The starting design is an antibody Fv that sits against a mostly helical face of a KTSC domain-containing protein from Chitinophagaceae.

Target sequence: MGKPVFTTKSTTIHRIDYNDKEKSMEIEFRSGNVYRYYDIPARLWKVFQLYIECEGSPGSFFNEYIKGQFTSEKIKDVNAEED

Starting design: VH: EVQLLESGGGLVQPGGSLRLSCAASGFTIDELLMSWVRQAPGKGLEWVSSILPLINITYYADSVKGRFTISRDNSKNTLYLQMNSLRAEDTAVYYCARTGVTSSGTPTGMDVWGQGTTVTVSS VL: QAVLTQPASLSASPGASASLTCTLRSGINVGDYKIYWYQQKPGSPPQYLLRYESDSDKQQGSGVPSRFSGSKDASANAGILLISGLQSEDEADYYCMIIHNKGRVFGGGTKLTVL

Predicted starting complex, target first:
């Protein structure tokens, strides 16, 4: 059980929460929308943390190495209540 | 025992090229962040380059960007630094270093260093 | 305009404490950085001592005695390495480091003399 990572300097991502038991990653965007990504290898999460620690953009890493490459589910949609 | 062993240093003229090697033992080089750090004679430490594990994301000091290339060969468990367009100010001892991890997986500092290999750039 | 500034030398007596400073330039704030410390003895590669961000986020290098500790002085915009109970083998060069602009930046180093 890891701690959530909060990104104060990202224009896109607010919080990343990796669950090592389930190999899942929750990403909360600055919009308030939350997505869960499945089958994320622990090694990829380790690299993501290193990238952020090296002052890399969390949004850039997500777009390049996670988005569209893993099964995902929107678990919170701040606009869903309007429809 | 975890060890890093640099090689490939030598005397080279300005404008020349050299490739440094760093053989790792006791761990798999593709599992940890690897770095090159140099030290000019009588001077302090200067970080040169790093490469992330798993994926080929690389970082370079401004002083070497466009001239140096960090890479690894997982089949040989070896890190490389290709140095091109060498200058007198590149004269230094070059260290290979790894960034360790805690038992919880959090990165540490550069916890294992090699003995260094000496590069001398002189006409 | 170095990113990190360290005094070139410091002397202290055996058994005393030494407080080594690592000052960040104006425009960046020590509160935003993890401060890494390394020791180097003549003829040897550097050795990792510790990392400090806060009392709840710090890490001691393997085999590094607890008399080595890190802290920050926010008013001075500086990281601090404290060495208590100084011993003759603590005579060495000490470097601080931060991760800044996607790279690692070392301070110029402090030569600690124990006399």
């Amino acid at each position: 059980m890891g701690k959530p990572v909060f990104t104060t300097k990202s224009t896109t991502i607010h919080r990343i929460d990796y669950n090592d038991k389930e190999k899942s990653m929750e990403i909360e965007f600055r919009s308030g929308n939350v997505y869960r990504y499945y089958d994320i290898p622990a090694r990829l999460w380790k690299v993501f943390q290193l990238y952020i620690e090296c002052e890399g953009s969390p949004g850039s890493f997500f777009n390049e190495y996670i988005k569209g490459q893993f099964t995902s589910e929107k678990i919170k949609d701040v606009n869903a209540e309007e429809d | 025992e975890v060890q890093l062993l640099e090689s490939g240093g030598g005397l080279v003229q300005p404008g020349g090229s050299l490739r440094l090697s760093c053989a790792a033992s006791g761990f798999t080089i593709d599992e940890l962040l690897m770095s090159w750090v140099r030290q000019a004679p009588g001077k302090g430490l200067e970080w040169v380059s790093s490469i992330l594990p798993l994926i080929n994301i690389t970082y370079y000091a401004d002083s070497v960007k466009g001239r140096f290339t960090i890479s690894r060969d997982n089949s040989k468990n070896t890190l490389y630094l290709q140095m091109n367009s060498l200058r007198a100010e590149d004269t230094a001892v070059y260290y290979c270093a790894r960034t360790g991890v805690t038992s919880s997986g959090t990165p540490t500092g550069m916890d294992v260093w090699g003995q260094g290999t000496t590069v001398t750039v002189s006409s | 305009q170095a990113v990190l500034t360290q005094p070139a030398s410091l002397s202290a007596s055996p058994g005393a404490s030494a407080s080594l400073t690592c000052t960040l330039r104006s425009g960046i704030n020590v509160g935003d950085y993890k401060i890494y410390w390394y020791q180097q003895k003549p003829g040897s590669p550097p050795q990792y001592l510790l990392r400090y961000e806060s009392d709840s986020d710090k890490q001691q290098g393997s085999g590094v005695p607890s008399r080595f500790s890190g802290s920050k002085d926010a008013s001075a915009n500086a990281g601090i390495l404290l060495i208590s109970g100084l011993q003759s083998e603590d005579e060495a060069d000490y470097y601080c480091m931060i991760i800044h602009n996607k790279g690692r930046v070392f301070g110029g180093g402090t030569k600690l003399t124990v006399l």

Binder residues are marked HC (heavy chain) or LC (light chain) and numbered sequentially along each chain. HC loops cover the target's hydrophobic V47, L50, Y51 and Y65, while LC loops meet its acidic E53 and E55. All structures here are computer models, and all binding effects are predicted from them rather than measured.

## Round 1

Q: HC L54 rests against target R43, L44 and V47, and LC R104 grazes target C54. Gain, loss or no change from HC L54V with LC R104Y?

A: No real change is predicted, so neither swap is kept. The shorter valine reaches only target R43, and the tyrosine finds no stable partner. Leucine's full reach may be dispensable here.

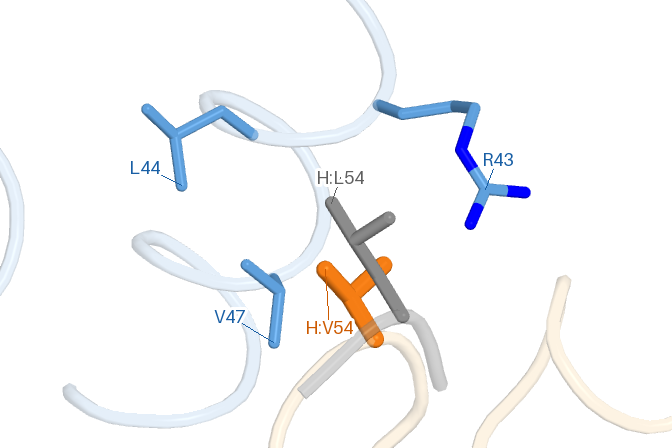
HC L54V beside target R43, L44 and V47, with the old side chain gray, the new one orange and target residues blue. In every panel, a dashed line is a polar contact in that particular model; the text follows the consensus of the predictions, so the two can differ.

## Round 2

Q: HC L33, P53 and L54 together cover target R43, L44, V47 and L50, while LC Y36 hydrogen-bonds to target E53. Following HC L33H, P53E and L54I plus LC Y36E, how does binding compare with the starting design?

A: It is predicted to be worse, and the swaps are dropped. No reliable bound pose emerges. Polar side chains may suit the hydrophobic patch poorly, but no single swap can be blamed.

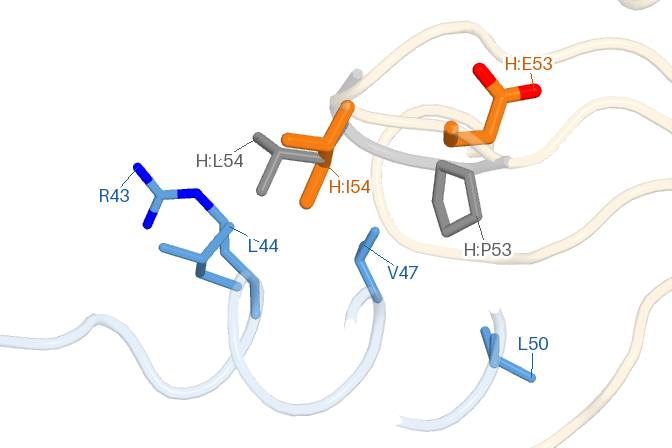
HC L54I and P53E with target R43, L44, V47 and L50.

## Round 3

Q: LC Y36 hydrogen-bonds to target E53, and LC G103 has no lasting contact. With LC Y36T and G103S, does the binder become less sticky?

A: No, it is predicted to be far stickier and becomes the best design so far. Neither new residue holds the target, but LC R51 gains a salt bridge to target E53, and HC L33 meets target C54. The benefit seems indirect and could come from either swap.

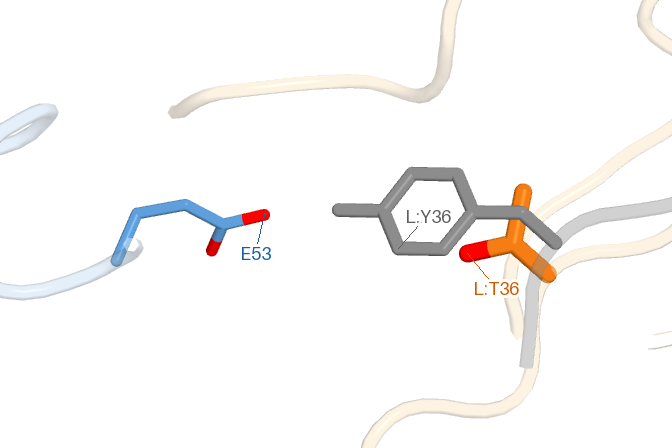
LC Y36T beside target E53.

## Round 4

Q: HC E31 brushes target K46, while LC E53 has no regular target partner. Does a variant with HC E31D and LC E53Y bind more tightly than the best design so far?

A: No, less tightly in the prediction, so it is set aside. HC D31 forms a salt bridge to target R43 and a backbone hydrogen bond to target K46, and LC Y53 stays unengaged. HC L33 loses target C54, which may contribute, though the contacts give no clear explanation.

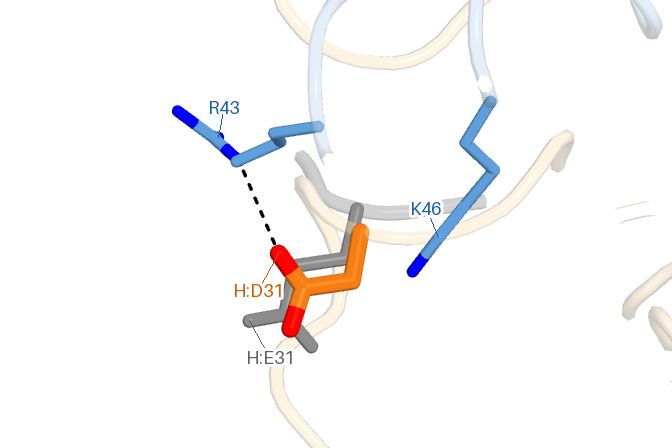
HC E31D with target R43 and K46.

## Round 5

Q: HC L33 touches target C54, and LC K34 pairs with target E53. HC G105 and LC N101 make backbone hydrogen bonds to target Q49 and E55, respectively. Gain, loss or no change from HC L33V and G105A plus LC K34D and N101L?

A: A large predicted loss, and nothing is kept. The binder cannot be placed with confidence. Repulsion between LC D34 and target E53 is a plausible cause, though the other swaps may matter too.

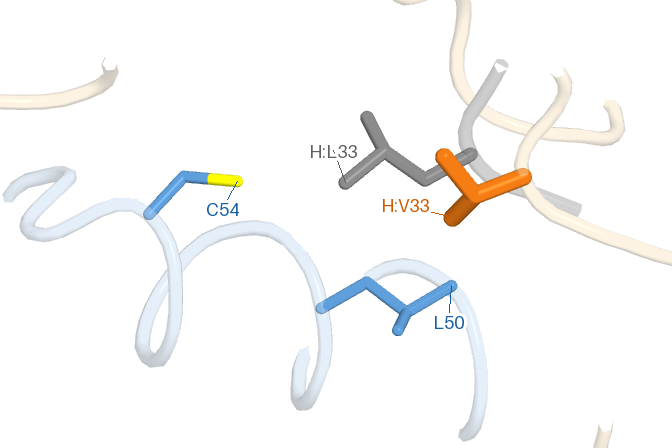
HC L33V with target L50 and C54.

## Round 6

Q: HC E31 grazes target K46, and HC P107 lies against target Q49, L50 and E53. Following HC E31D and P107V, how does binding compare with the best design so far?

A: Predicted binding is comparable, so the design stands. HC D31 forms a salt bridge to target K46 as HC D30 loses its own to target R43. HC V107 gives up target L50 while HC V101 picks it up. These trades may cancel.

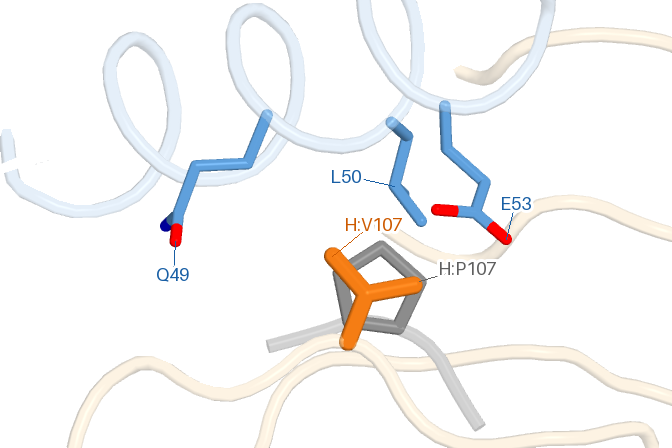
HC P107V with target Q49, L50 and E53.

## Round 7

Q: HC P107 contacts target Q49, L50 and E53, and LC N101 has a backbone hydrogen bond to target E55. With HC P107V and LC N101D, does the binder become less sticky?

A: No, it is modelled as about equally sticky, and neither swap is adopted. Both new residues preserve the old contacts. A bond through the backbone probably depends little on the side chain's charge.

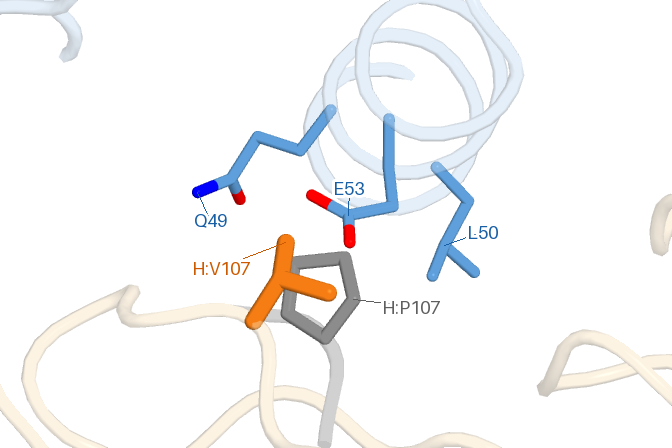
HC P107V against target Q49, L50 and E53.

## Round 8

Q: HC L33 touches target C54, HC V101 touches target K46, LC K34 pairs with target E53, and LC K102 makes a backbone bond to target E55. Do HC L33I and V101Y plus LC K34R and K102R tighten binding?

A: No, predicted binding is far weaker, and the swaps are discarded. Both arginines keep the old partners, HC I33 shifts to target L50, and HC Y101 also reaches it. However, HC L52 loses target L50 and LC R51 loses its salt bridge, suggesting that the new side chains disturb their neighbours.

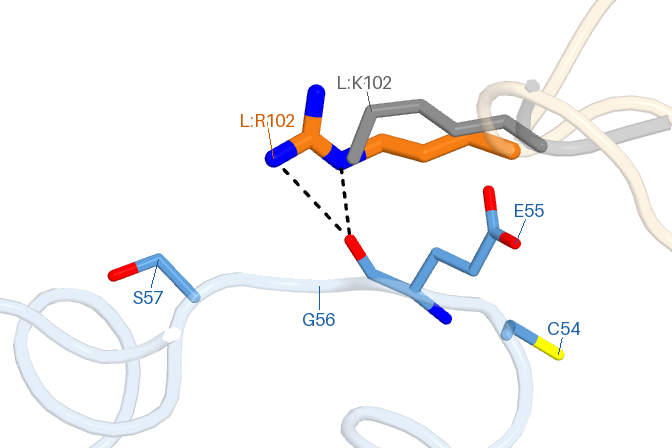
LC K102R with target C54, E55, G56 and S57.

## Round 9

Q: HC E31 and L32 skim target K46, the latter also target L50. HC P107 meets target Q49, L50 and E53, and LC T36 is unengaged. Gain, loss or no change from HC E31D, L32V and P107V plus LC T36Y?

A: A predicted gain, making this the best design so far. LC Y36 restores its hydrogen bond to target E53, HC D31 pairs with target R43, and HC V101 reaches target L50. Since HC E31D with P107V was neutral in round 6, the gain probably needs HC L32V, LC T36Y or both.

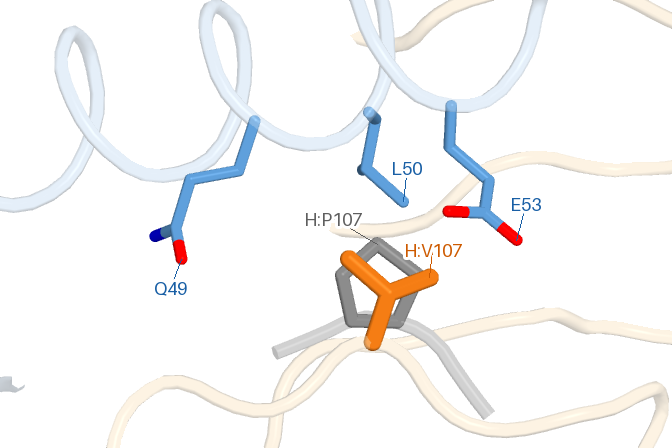
HC P107V near target Q49, L50 and E53.

## Round 10

Q: HC G100 just reaches target L50, and HC V101 leans on target K46 and L50. Following HC G100I and V101Y, how does binding compare with the best design so far?

A: It is computed to be comparable, so both are left out. HC I100 still only grazes target L50. HC Y101 lies along target W45, K46 and Q49 and hydrogen-bonds to the tryptophan, but leaves target L50, perhaps an even exchange.

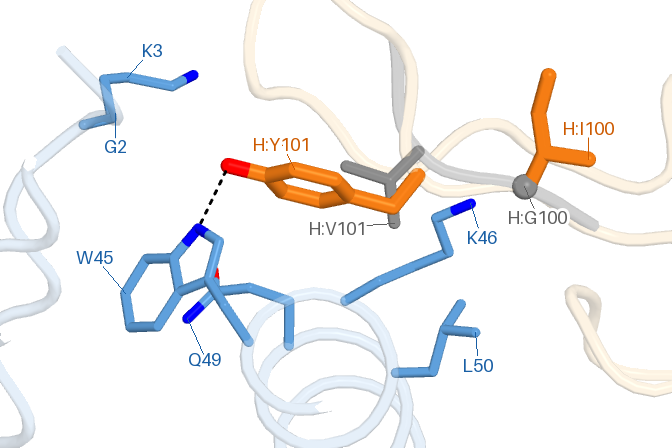
HC V101Y and G100I with target W45, K46, Q49 and L50.

## Round 11

Q: HC Y59 presses against target C54, and LC K102 makes a backbone hydrogen bond to target E55. With HC Y59A and LC K102T, does the binder become less sticky?

A: Yes, far less sticky by prediction, and the pair is rejected. Alanine loses hold of the target, and threonine only brushes target C54 and E55. This end of the helix appears to be an anchor, though each swap's share is unknown.

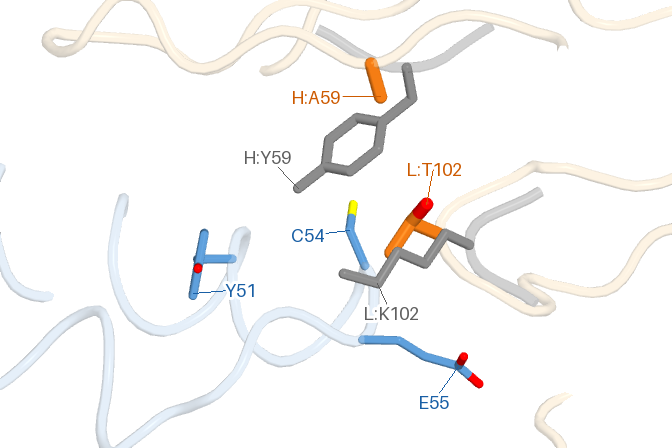
LC K102T and HC Y59A with target Y51, C54 and E55.

## Round 12

Q: HC P53 sits on target V47 and L50, and HC T99 grazes target L50. Does a variant with HC P53S and T99S bind more tightly than the best design so far?

A: Yes, it is predicted to bind more tightly, and both swaps carry forward. Neither serine makes a firm contact, while HC D31 moves its salt bridge from target R43 to K46 and nestles against both. Removing proline may let the loops settle differently, but the contacts do not establish the cause.

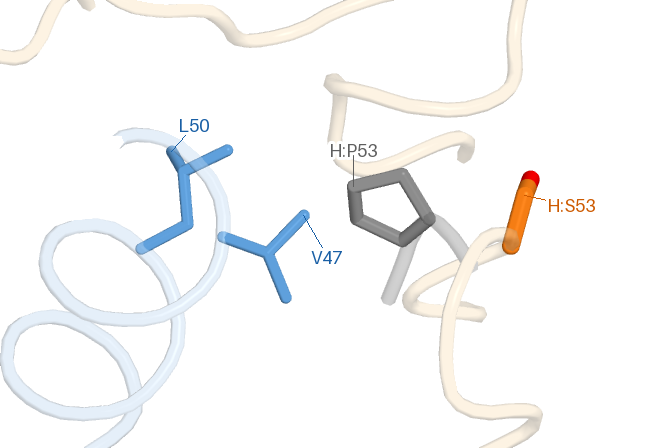
HC P53S with target V47 and L50.

## Round 13

Q: HC V32 skims target L50, LC R104 skims target C54, and HC N56 and LC S103 lack stable contacts. Gain, loss or no change from HC V32N and N56G plus LC S103G and R104W?

A: Essentially no predicted change, so none is retained. LC W104 settles against target C54 as LC I99 loses it, apparently one contact replacing another.

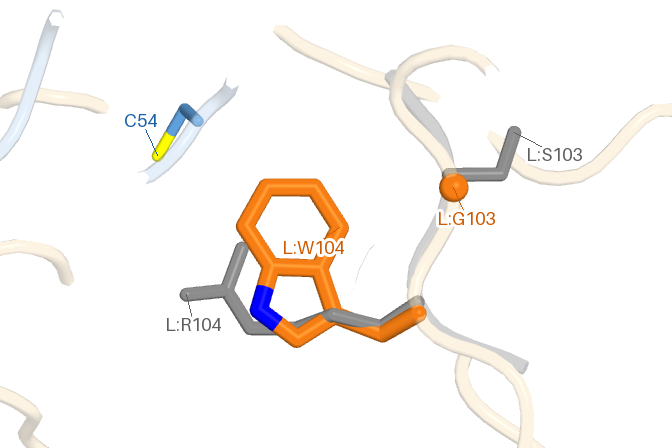
LC R104W and S103G near target C54.

## Round 14

Q: HC G100 and LC R104 lightly touch target L50 and C54, respectively. LC Y36 hydrogen-bonds to target E53, and LC N101 to target E55. Following HC G100Y plus LC Y36G, N101G and R104Y, how does binding compare?

A: It is expected to roughly match the best design so far, which stays. LC G36 loses its bond, LC G101 keeps the backbone bond, and neither new tyrosine adds a firm contact. The LC Y36 bond seems dispensable in this combination.

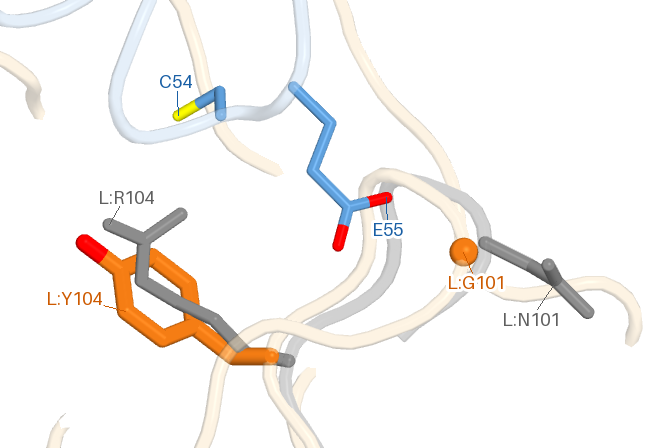
LC N101G and R104Y with target C54 and E55.

## Round 15

Q: HC V32 brushes target L50, and LC K34 forms a salt bridge with target E53. With HC V32N and LC K34R, does the binder become less sticky?

A: No, predicted stickiness is about equal, and the swaps are not taken up. Asparagine still brushes target L50, and arginine keeps the salt bridge. Either positive side chain seems to serve, so LC K34R alone is unlikely to explain round 8.

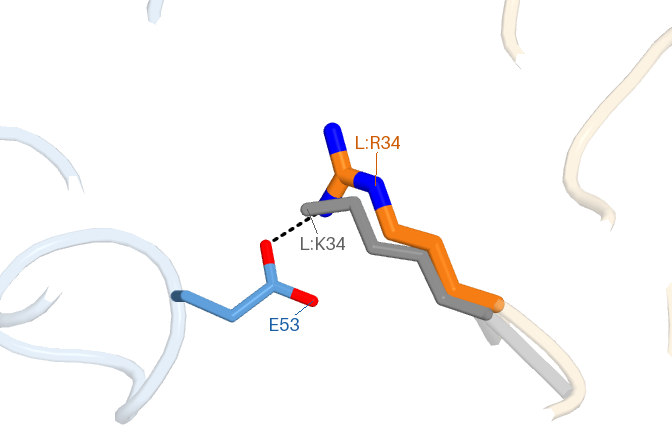
LC K34R beside target E53.

## What the predictions favor

The best design overall comes from round 12. It carries HC E31D, L32V, P53S, T99S and P107V with LC G103S, has a confidently modelled interface, and is predicted to bind far better than the start.

Final design: VH: EVQLLESGGGLVQPGGSLRLSCAASGFTIDDVLMSWVRQAPGKGLEWVSSILSLINITYYADSVKGRFTISRDNSKNTLYLQMNSLRAEDTAVYYCARSGVTSSGTVTGMDVWGQGTTVTVSS VL: QAVLTQPASLSASPGASASLTCTLRSGINVGDYKIYWYQQKPGSPPQYLLRYESDSDKQQGSGVPSRFSGSKDASANAGILLISGLQSEDEADYYCMIIHNKSRVFGGGTKLTVL

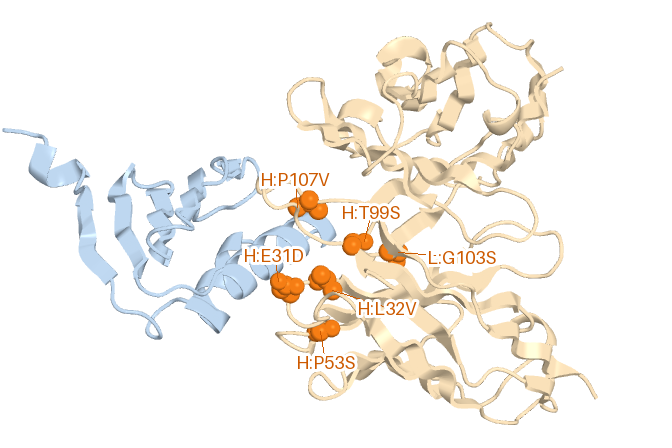
The final complex, with the target pale blue, the binder pale orange and side chains that differ from the start as orange spheres.

The predictions favor a hydrophobic center with complementary charges at its ends. HC L52, L54, I55 and V101 cover the patch around target V47 and L50, with HC V107 beside them and acidic HC D31 facing target R43 and K46. Target E53 is best met by positive side chains at LC 34 and 51. HC L33, HC Y59 and LC I99 supply bulky, hydrophobic contact with target C54, while LC 101 and 102 hold target E55 through backbone hydrogen bonds.

Because swaps always came in groups, the cautions are inferences. The predictions argue against an acid at LC 34, against shrinking HC Y59 and LC K102 together, and against replacing HC L33, which changed only in losing rounds. Extra bulk at HC 100, HC 101 or LC 104 brings no predicted gain in the combinations tried.